# Nanobody design against a Nannocystis polyhydroxyalkanoic acid system protein

The target was a putative polyhydroxyalkanoic acid system protein from Nannocystis, possibly a single domain of it.

Target sequence: MAQIDIRRANPLGKAAARERTEALARRLEAKFDIRWQWRGDDLAFNAPQGPARGTTGTISVDDAHVRVQVTLPLLLRAFRGRVEDRVNDELNKLLA

Starting nanobody: QVQLQESGGGLVQSGGSLRLSCAASRNILSINWIGWYRQAPGNQRELVASITSLGGIEYVDSVKGRFTISRDIAENTVYLQMNSLNPEDTAVYYCKGLVLDRRNWDVYWGKGTQVTVSS

Modelled complex:
Amino acid sequence: MAQIDIRRANPLGKAAARERTEALARRLEAKFDIRWQWRGDDLAFNAPQGPARGTTGTISVDDAHVRVQVTLPLLLRAFRGRVEDRVNDELNKLLA
Amino acid sequence: QVQLQESGGGLVQSGGSLRLSCAASRNILSINWIGWYRQAPGNQRELVASITSLGGIEYVDSVKGRFTISRDIAENTVYLQMNSLNPEDTAVYYCKGLVLDRRNWDVYWGKGTQVTVSS
């Protein structure tokens, strides 16, 4: 089960939220070497290498909600609170 | 707040070796993750090797068996020993540090050092 599971109302609509979600994914790729791909309206991501190695997750987008689920590897679980705070910050930016 | 300085690049013949150094302006145990990246002209930077403050080491497949990352904590320096070099290893090599605190992940980059491998 994901240790981080945050769901927010989507005032932007699916198309706009999808575009911003992809922009977020590209920033995470640059910073943490995250790989990502769309699977329908779910952006799946993982970190096979780099500072976030072993992290996986999904950003699910529809007209009503955006949901972020993150699974941290055992070695990064001590940082769960910091990761959760950052996810909230990124969702605030994404949906502003 | 953190400065990283690469050195040790240069021109070397194919099959040769070089050792790169990444000197940090502070105790490297306070830098949670240090990685070597490289960028050839026209390409994106790519991760090559990394080491965590706890000593965990990773390599990308293309350099396994040829490159070795190590560190000297007393000198606040991380090394990349590059053996069996070939022209495809030609790139600017960068050191990247990641410092994790309560709310921020701060990224620091060195200026880079050129490695050129001739045939």
């Amino acid at each position: 089960m994901a240790q981080i599971d945050i769901r927010r109302a989507n005032p932007l609509g699916k198309a706009a939220a999808r575009e911003r979600t992809e922009a977020l994914a590209r920033r995470l790729e640059a910073k943490f070497d995250i790989r990502w791909q769309w699977r329908g309206d779910d952006l799946a991501f993982n970190a096979p290498q780099g500072p976030a190695r072993g992290t996986t997750g999904t950003i699910s987008v529809d007209d009503a909600h955006v949901r972020v689920q993150v699974t941290l590897p055992l070695l990064l679980r001590a940082f769960r609170g910091r990761v959760e705070d950052r996810v909230n910050d990124e969702l605030n930016k994404l949906l502003a | 707040q953190v400065q990283l300085q690469e050195s040790g690049g240069g021109l070397v013949q194919s099959g040769g070796s070089l050792r790169l150094s990444c000197a940090a302006s502070r105790n490297i145990l306070s830098i949670n993750w240090i990685g070597w990246y490289r960028q050839a002209p026209g390409n994106q930077r790519e991760l090559v090797a990394s080491i965590t403050s706890l000593g965990g080491i990773e390599y990308v497949d293309s350099v396994k068996g040829r490159f070795t990352i190590s560190r000297d904590i007393a000198e606040n320096t991380v090394y990349l020993q590059m053996n069996s070099l070939n022209p495809e290893d030609t790139a600017v090599y960068y050191c990247k540090g990641l410092v994790l605190d309560r709310r921020n992940w701060d990224v620091y980059w060195g200026k880079g050092t050129q490695v050129t491998v001739s045939s």

The target site comprised helical residues A30, K31, F32, L75, L76, R82, V83 and R86, and loop residues D33, Q49, G50, P51, R53 and F79. Numbering is sequential along each chain, without an antibody scheme. All structures and effects here were computed, and none was measured. Each variant was compared with the parent sequence, the best nanobody up to that point.

## CDR2 and the loops beside it

The first variant combined E58A in CDR2 with L98E in CDR3. The starting nanobody had no reliable placement, so neither old residue had known partners. Predicted affinity decreased. The variant could not be placed either, leaving the cause unclear.

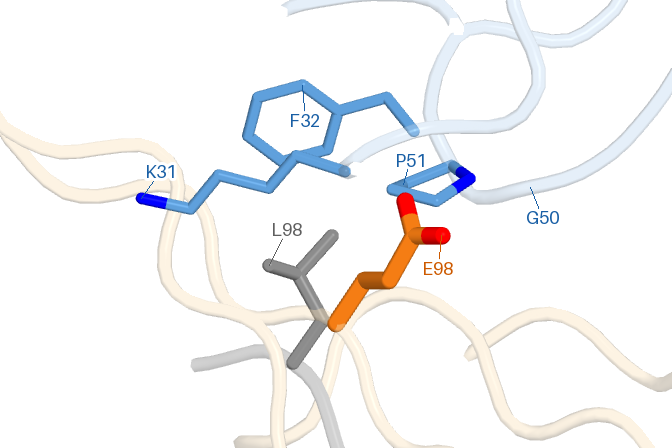
L98E near target K31, F32, G50 and P51, with the old side chain gray, the new one orange and target residues blue. These views use one predicted model apiece and draw its polar contacts as dashes; some don't hold up in repeat predictions, and the text doesn't count them.

W33F in CDR1 was paired with E58K, again without known contacts. This variant was predicted to bind worse, and its position also remained uncertain.

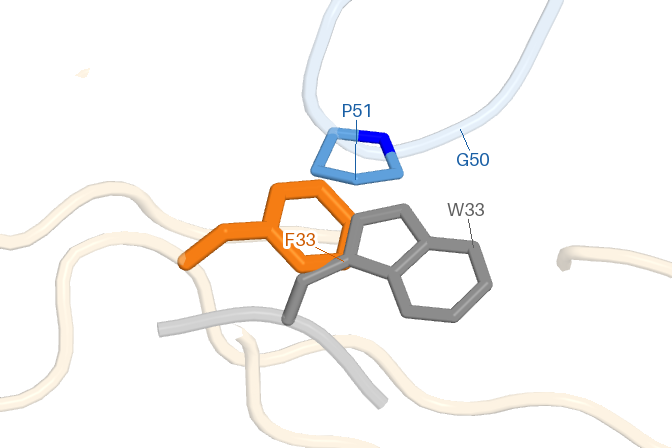
W33F near target G50 and P51.

L100I and N104P changed CDR3 residues whose partners were likewise undefined. The predicted effect was strongly positive, and this became the parent sequence. A credible complex emerged, with I100 against target F79 and P104 making no lasting contact. A branched side chain and a rigid proline may have helped order the loop.

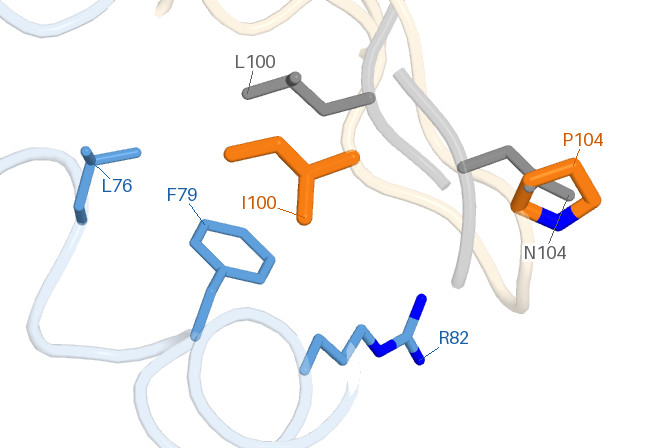
L100I and N104P with target L76, F79 and R82.

## Around target F32

L98F and W105F came next. L98 had rested on target P51, while W105 lay against target F32 and R86 and hydrogen-bonded to the R82 backbone. The pair was predicted to stabilize the complex and was kept. F98 reached target F32 as well as P51. F105 gave up the R82 bond but fitted among target F32, R82, V83 and R86, keeping a backbone bond to R86. Better nonpolar packing around target F32 was a plausible reason.

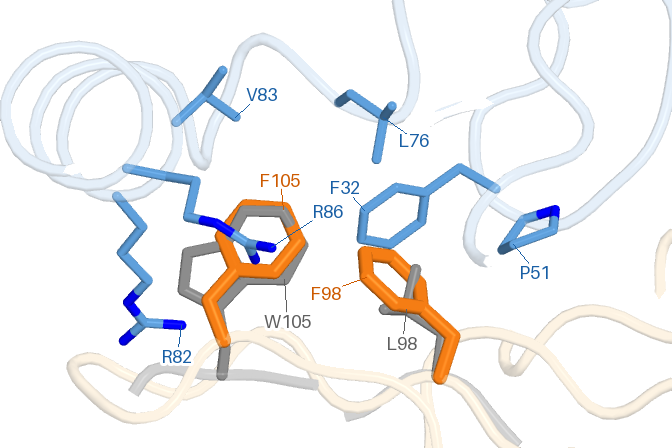
W105F and L98F with target F32, P51, L76, R82, V83 and R86.

N32I and V107T altered a CDR1 residue that grazed target F79 and a CDR3 residue lying on target K31 and F32. Predicted affinity increased, and both were carried forward. I32 settled onto target F79, while T107 touched target F32 and P51 and hydrogen-bonded to the K31 backbone. Nanobody D106 also met target K31. Each new side chain seemed suited to its partner, a hydrocarbon for a ring and a hydroxyl for backbone.

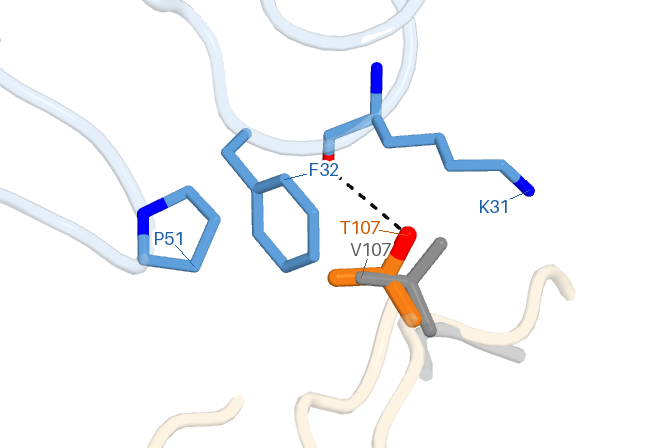
V107T with target K31, F32 and P51.

R103F and F105Q replaced an arginine salt-bridged to target D85 and D89 and the ring lying among target F32, R82, V83 and R86. The variant was predicted to bind much worse. F103 made only a backbone bond to target R86, and Q105 held no stable contact. Losing both charge pairing and nonpolar packing probably outweighed a new bridge from nanobody D106 to target R86.

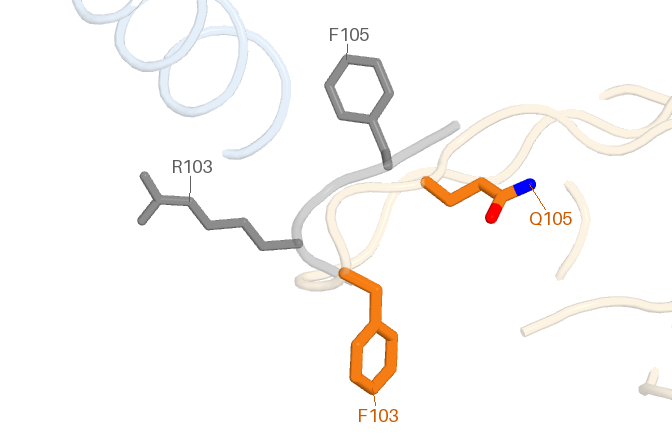
F105Q and R103F, with the old binder laid onto the new pose and no target residue close enough to draw.

## The CDR2 edge and CDR3 contacts

E58D shortened an acid that leaned on target R53 and formed a salt bridge with it, while P104N restored asparagine where proline had no steady partner. Together they were predicted to boost binding, giving a new parent sequence. D58 kept the bridge, and N104 made a backbone bond to target R82, although nanobody R103 lost some contacts. Unlike proline, asparagine has a backbone NH and more freedom, which may have helped.

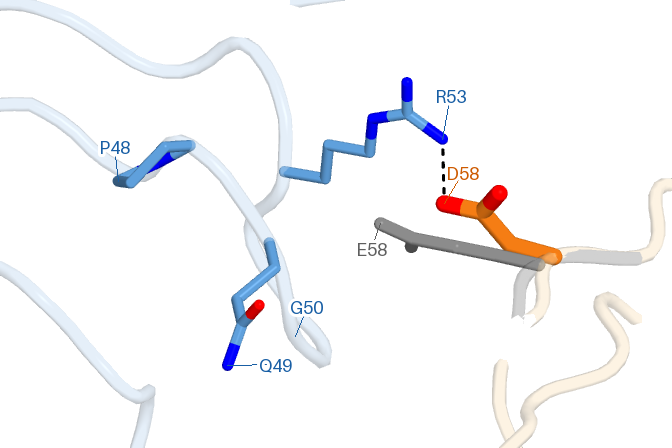
E58D with target P48, Q49, G50 and R53.

W33V accompanied F105W. W33 had covered target G50 and P51 and bonded to the G50 backbone, and F105 sat between target F32 and the R82–R86 helix. The predicted effect was negative. V33 touched only target P51, W105 reached target E90, and the nanobody shifted, separating its framework Y37 from target D33. Shrinking one side chain while enlarging another may have unsettled the fit.

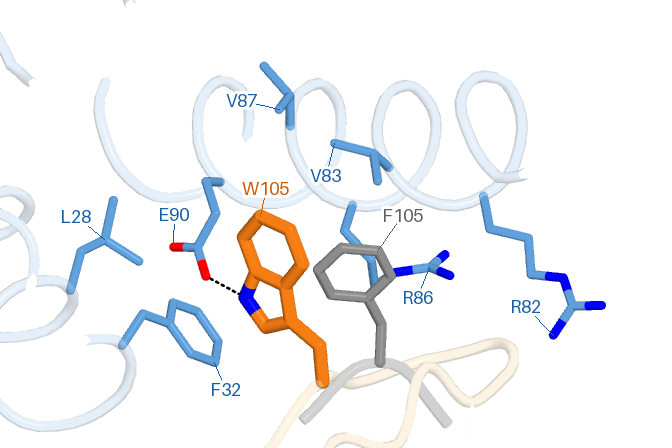
F105W with target F32, R82, V83, R86 and E90.

L54I and R102S changed a CDR2 residue resting on target L75 and a CDR3 residue skimming target R82. Predicted affinity was essentially unchanged, so the parent sequence stayed. The contacts persisted too, suggesting some tolerance at both positions.

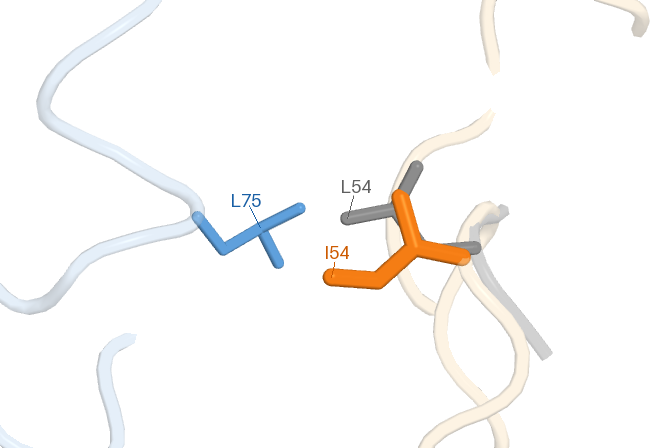
L54I with target L75.

## Target F79 and the R82–R86 helix

W33S and I100K replaced the tryptophan on target G50 and P51 and the isoleucine against target F79 and R82. They were predicted to destabilize the complex severely, and no dependable placement remained. Serine probably could not cover the loop, and lysine would have brought positive charge near target R82.

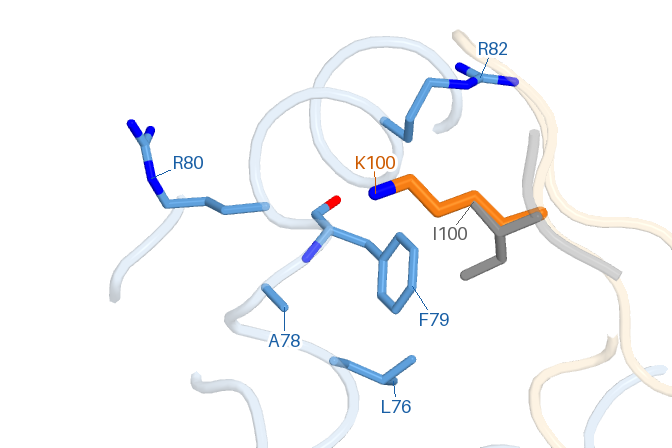
I100K near target L76, F79 and R82, with the variant laid onto the earlier design's pose.

D58S and I100V altered the acid paired with target R53 and the same isoleucine. The predicted effect was neutral, and neither was adopted. S58 only brushed target R53, while V100 preserved the contacts with target F79 and R82. The salt bridge appeared dispensable, although added contacts from nanobody I32 and T107 may have compensated.

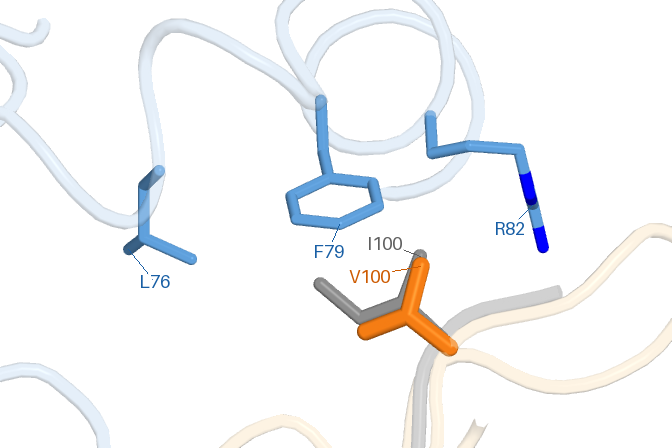
I100V with target L76, F79 and R82.

I100L and F105W restored the starting residues at the positions facing target F79 and F32, respectively. Predicted affinity fell sharply. L100 kept its partners and W105 kept most, but nanobody W33, Y37 and K96 lost contacts with target G50, D33 and A30, respectively. The altered shapes may have disturbed the seating of the wider interface.

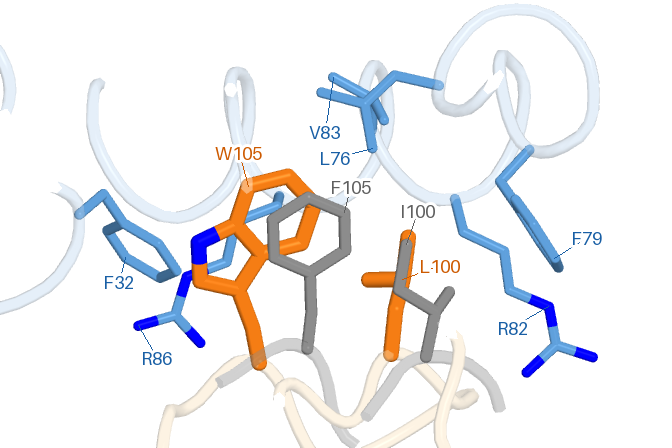
F105W and I100L with target F32, L76, F79, R82, V83 and R86.

D58G and F105V trimmed the partner of target R53 and the ring beside target F32. The variant was predicted to bind about as well and was not retained. G58 lost contact, and V105 held target R82 and R86 but not F32 or V83. A smaller nonpolar residue apparently sufficed at 105 in this pairing.

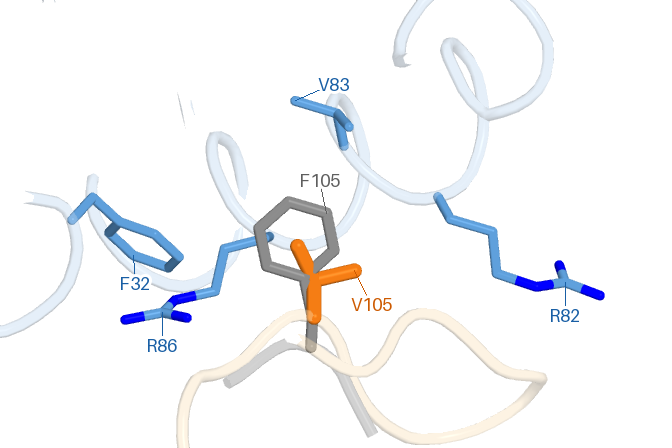
F105V with target F32, R82, V83 and R86.

D101W and F105W replaced an aspartate whose backbone bonded to target R82 and the phenylalanine against that same helix. They were predicted to diminish binding greatly. W105 kept the old contacts and added a bond to the target R82 backbone, but nanobody W101 and N104 lost their bonds to that residue. Two bulky rings may have distorted the loop.

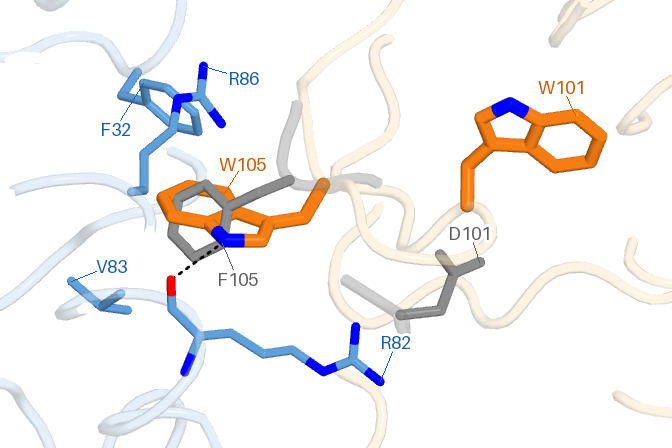
F105W and D101W with target F32, R82, V83 and R86.

I100N and F105Y changed the side chains lying on target F79 and F32, respectively. The predicted effect was strongly negative. N100 left target F79 to bond with R86, and Y105 moved toward target K31, away from R82 and V83. Added polar groups probably suited these nonpolar surfaces poorly.

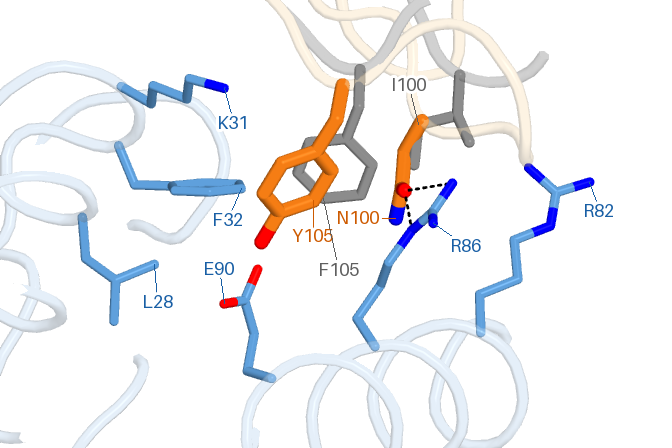
F105Y and I100N with target K31, F32, R82 and R86, the old binder laid onto the new pose.

## The base and tip of CDR3

K96V was combined with F98I. K96 had bonded to the backbone of target A30 and K31 and formed a salt bridge with D33, while F98 spanned target F32, P51 and L76. Predicted affinity decreased greatly. V96 had no lasting partner, and I98 no longer reached target L76. Nanobody R45 took over the bonds to target A30 and D33, apparently without making up the loss.

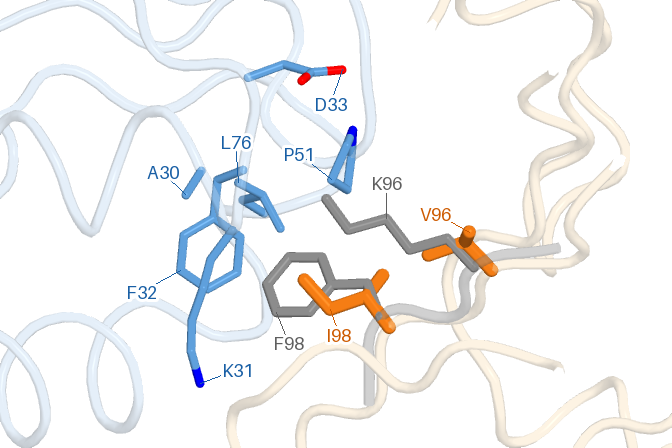
F98I and K96V with target A30, K31, F32, D33, P51 and L76.

F105T and T107P replaced the ring against the target helix and the threonine bonded to the target K31 backbone. The pair was predicted to bind far worse. T105 bonded to target R86 but lost the packing, and P107 touched target K31, F32 and P51 without a hydrogen bond. Nanobody K96 also lost target D33, suggesting that the disruption spread along the loop's base.

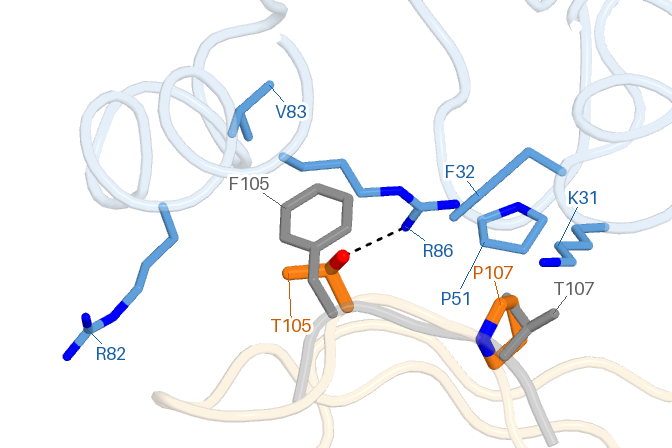
F105T and T107P with target K31, F32, P51, R82, V83 and R86.

T52K and F98P changed a CDR2 residue on target L75 and the ring on target F32, P51 and L76. A large loss of affinity was predicted, and the nanobody could no longer be placed reliably. Charge beside a leucine, or proline in place of a large ring, could each have been responsible.

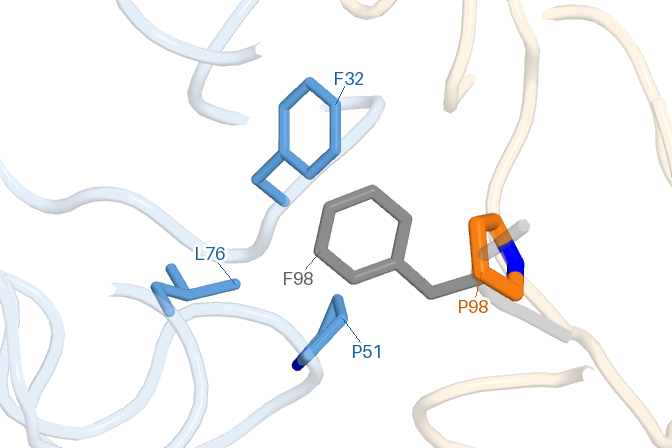
F98P near target F32, P51 and L76, with the variant laid onto the earlier design's pose.

D101R and R102Y altered residues that had, respectively, a backbone bond and a glancing contact with target R82. They were predicted to destabilize the complex markedly. R101 lost its contact, Y102 remained peripheral, and nanobody K96 lost its bonds to target A30 and D33. Charge reversal near target arginines may have displaced the loop.

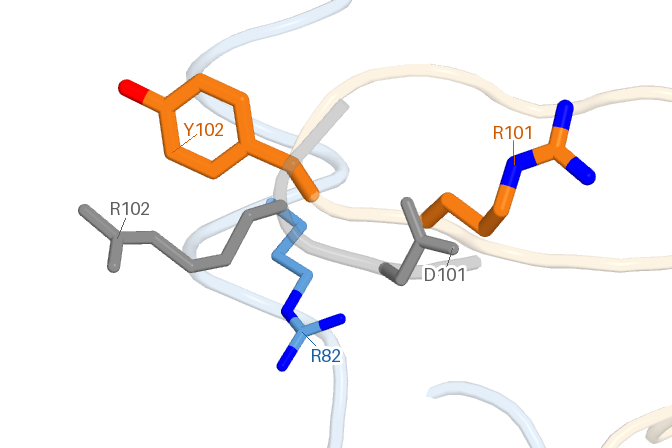
D101R and R102Y with target R82.

## The interface as a whole

The best design carried N32I, E58D, L98F, L100I, W105F and V107T. It was predicted to bind far better than the starting nanobody, with a confidently modelled interface.

Best nanobody: QVQLQESGGGLVQSGGSLRLSCAASRNILSIIWIGWYRQAPGNQRELVASITSLGGIDYVDSVKGRFTISRDIAENTVYLQMNSLNPEDTAVYYCKGFVIDRRNFDTYWGKGTQVTVSS

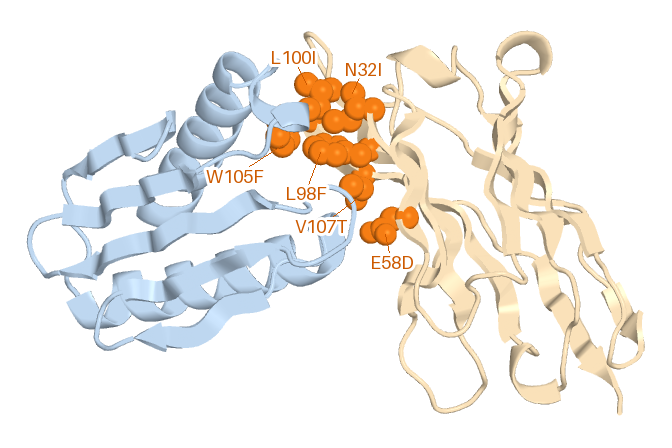
The whole final complex, with the target pale blue, the binder pale orange and side chains differing from the start as orange spheres.

Because mutations came in pairs, individual contributions remained inferences. The predictions favored a nonpolar center, with nanobody F98 and F105 around target F32, W33 over target G50 and P51, and I32 and I100 on target F79. Valine was tolerated at 100 or 105. Around that center, they favored nanobody K96 for target D33 and the nearby backbone, T107 for the target K31 backbone, and D101 and N104 holding CDR3 against target R82. Nanobody positions 54, 58 and 102 appeared more forgiving.

The predictions argued against polar residues at 100 or 105, tryptophan at 105, small residues at 33, loss of the ring at 98 or the lysine at 96, bulky or positive residues at 101, and proline at 107.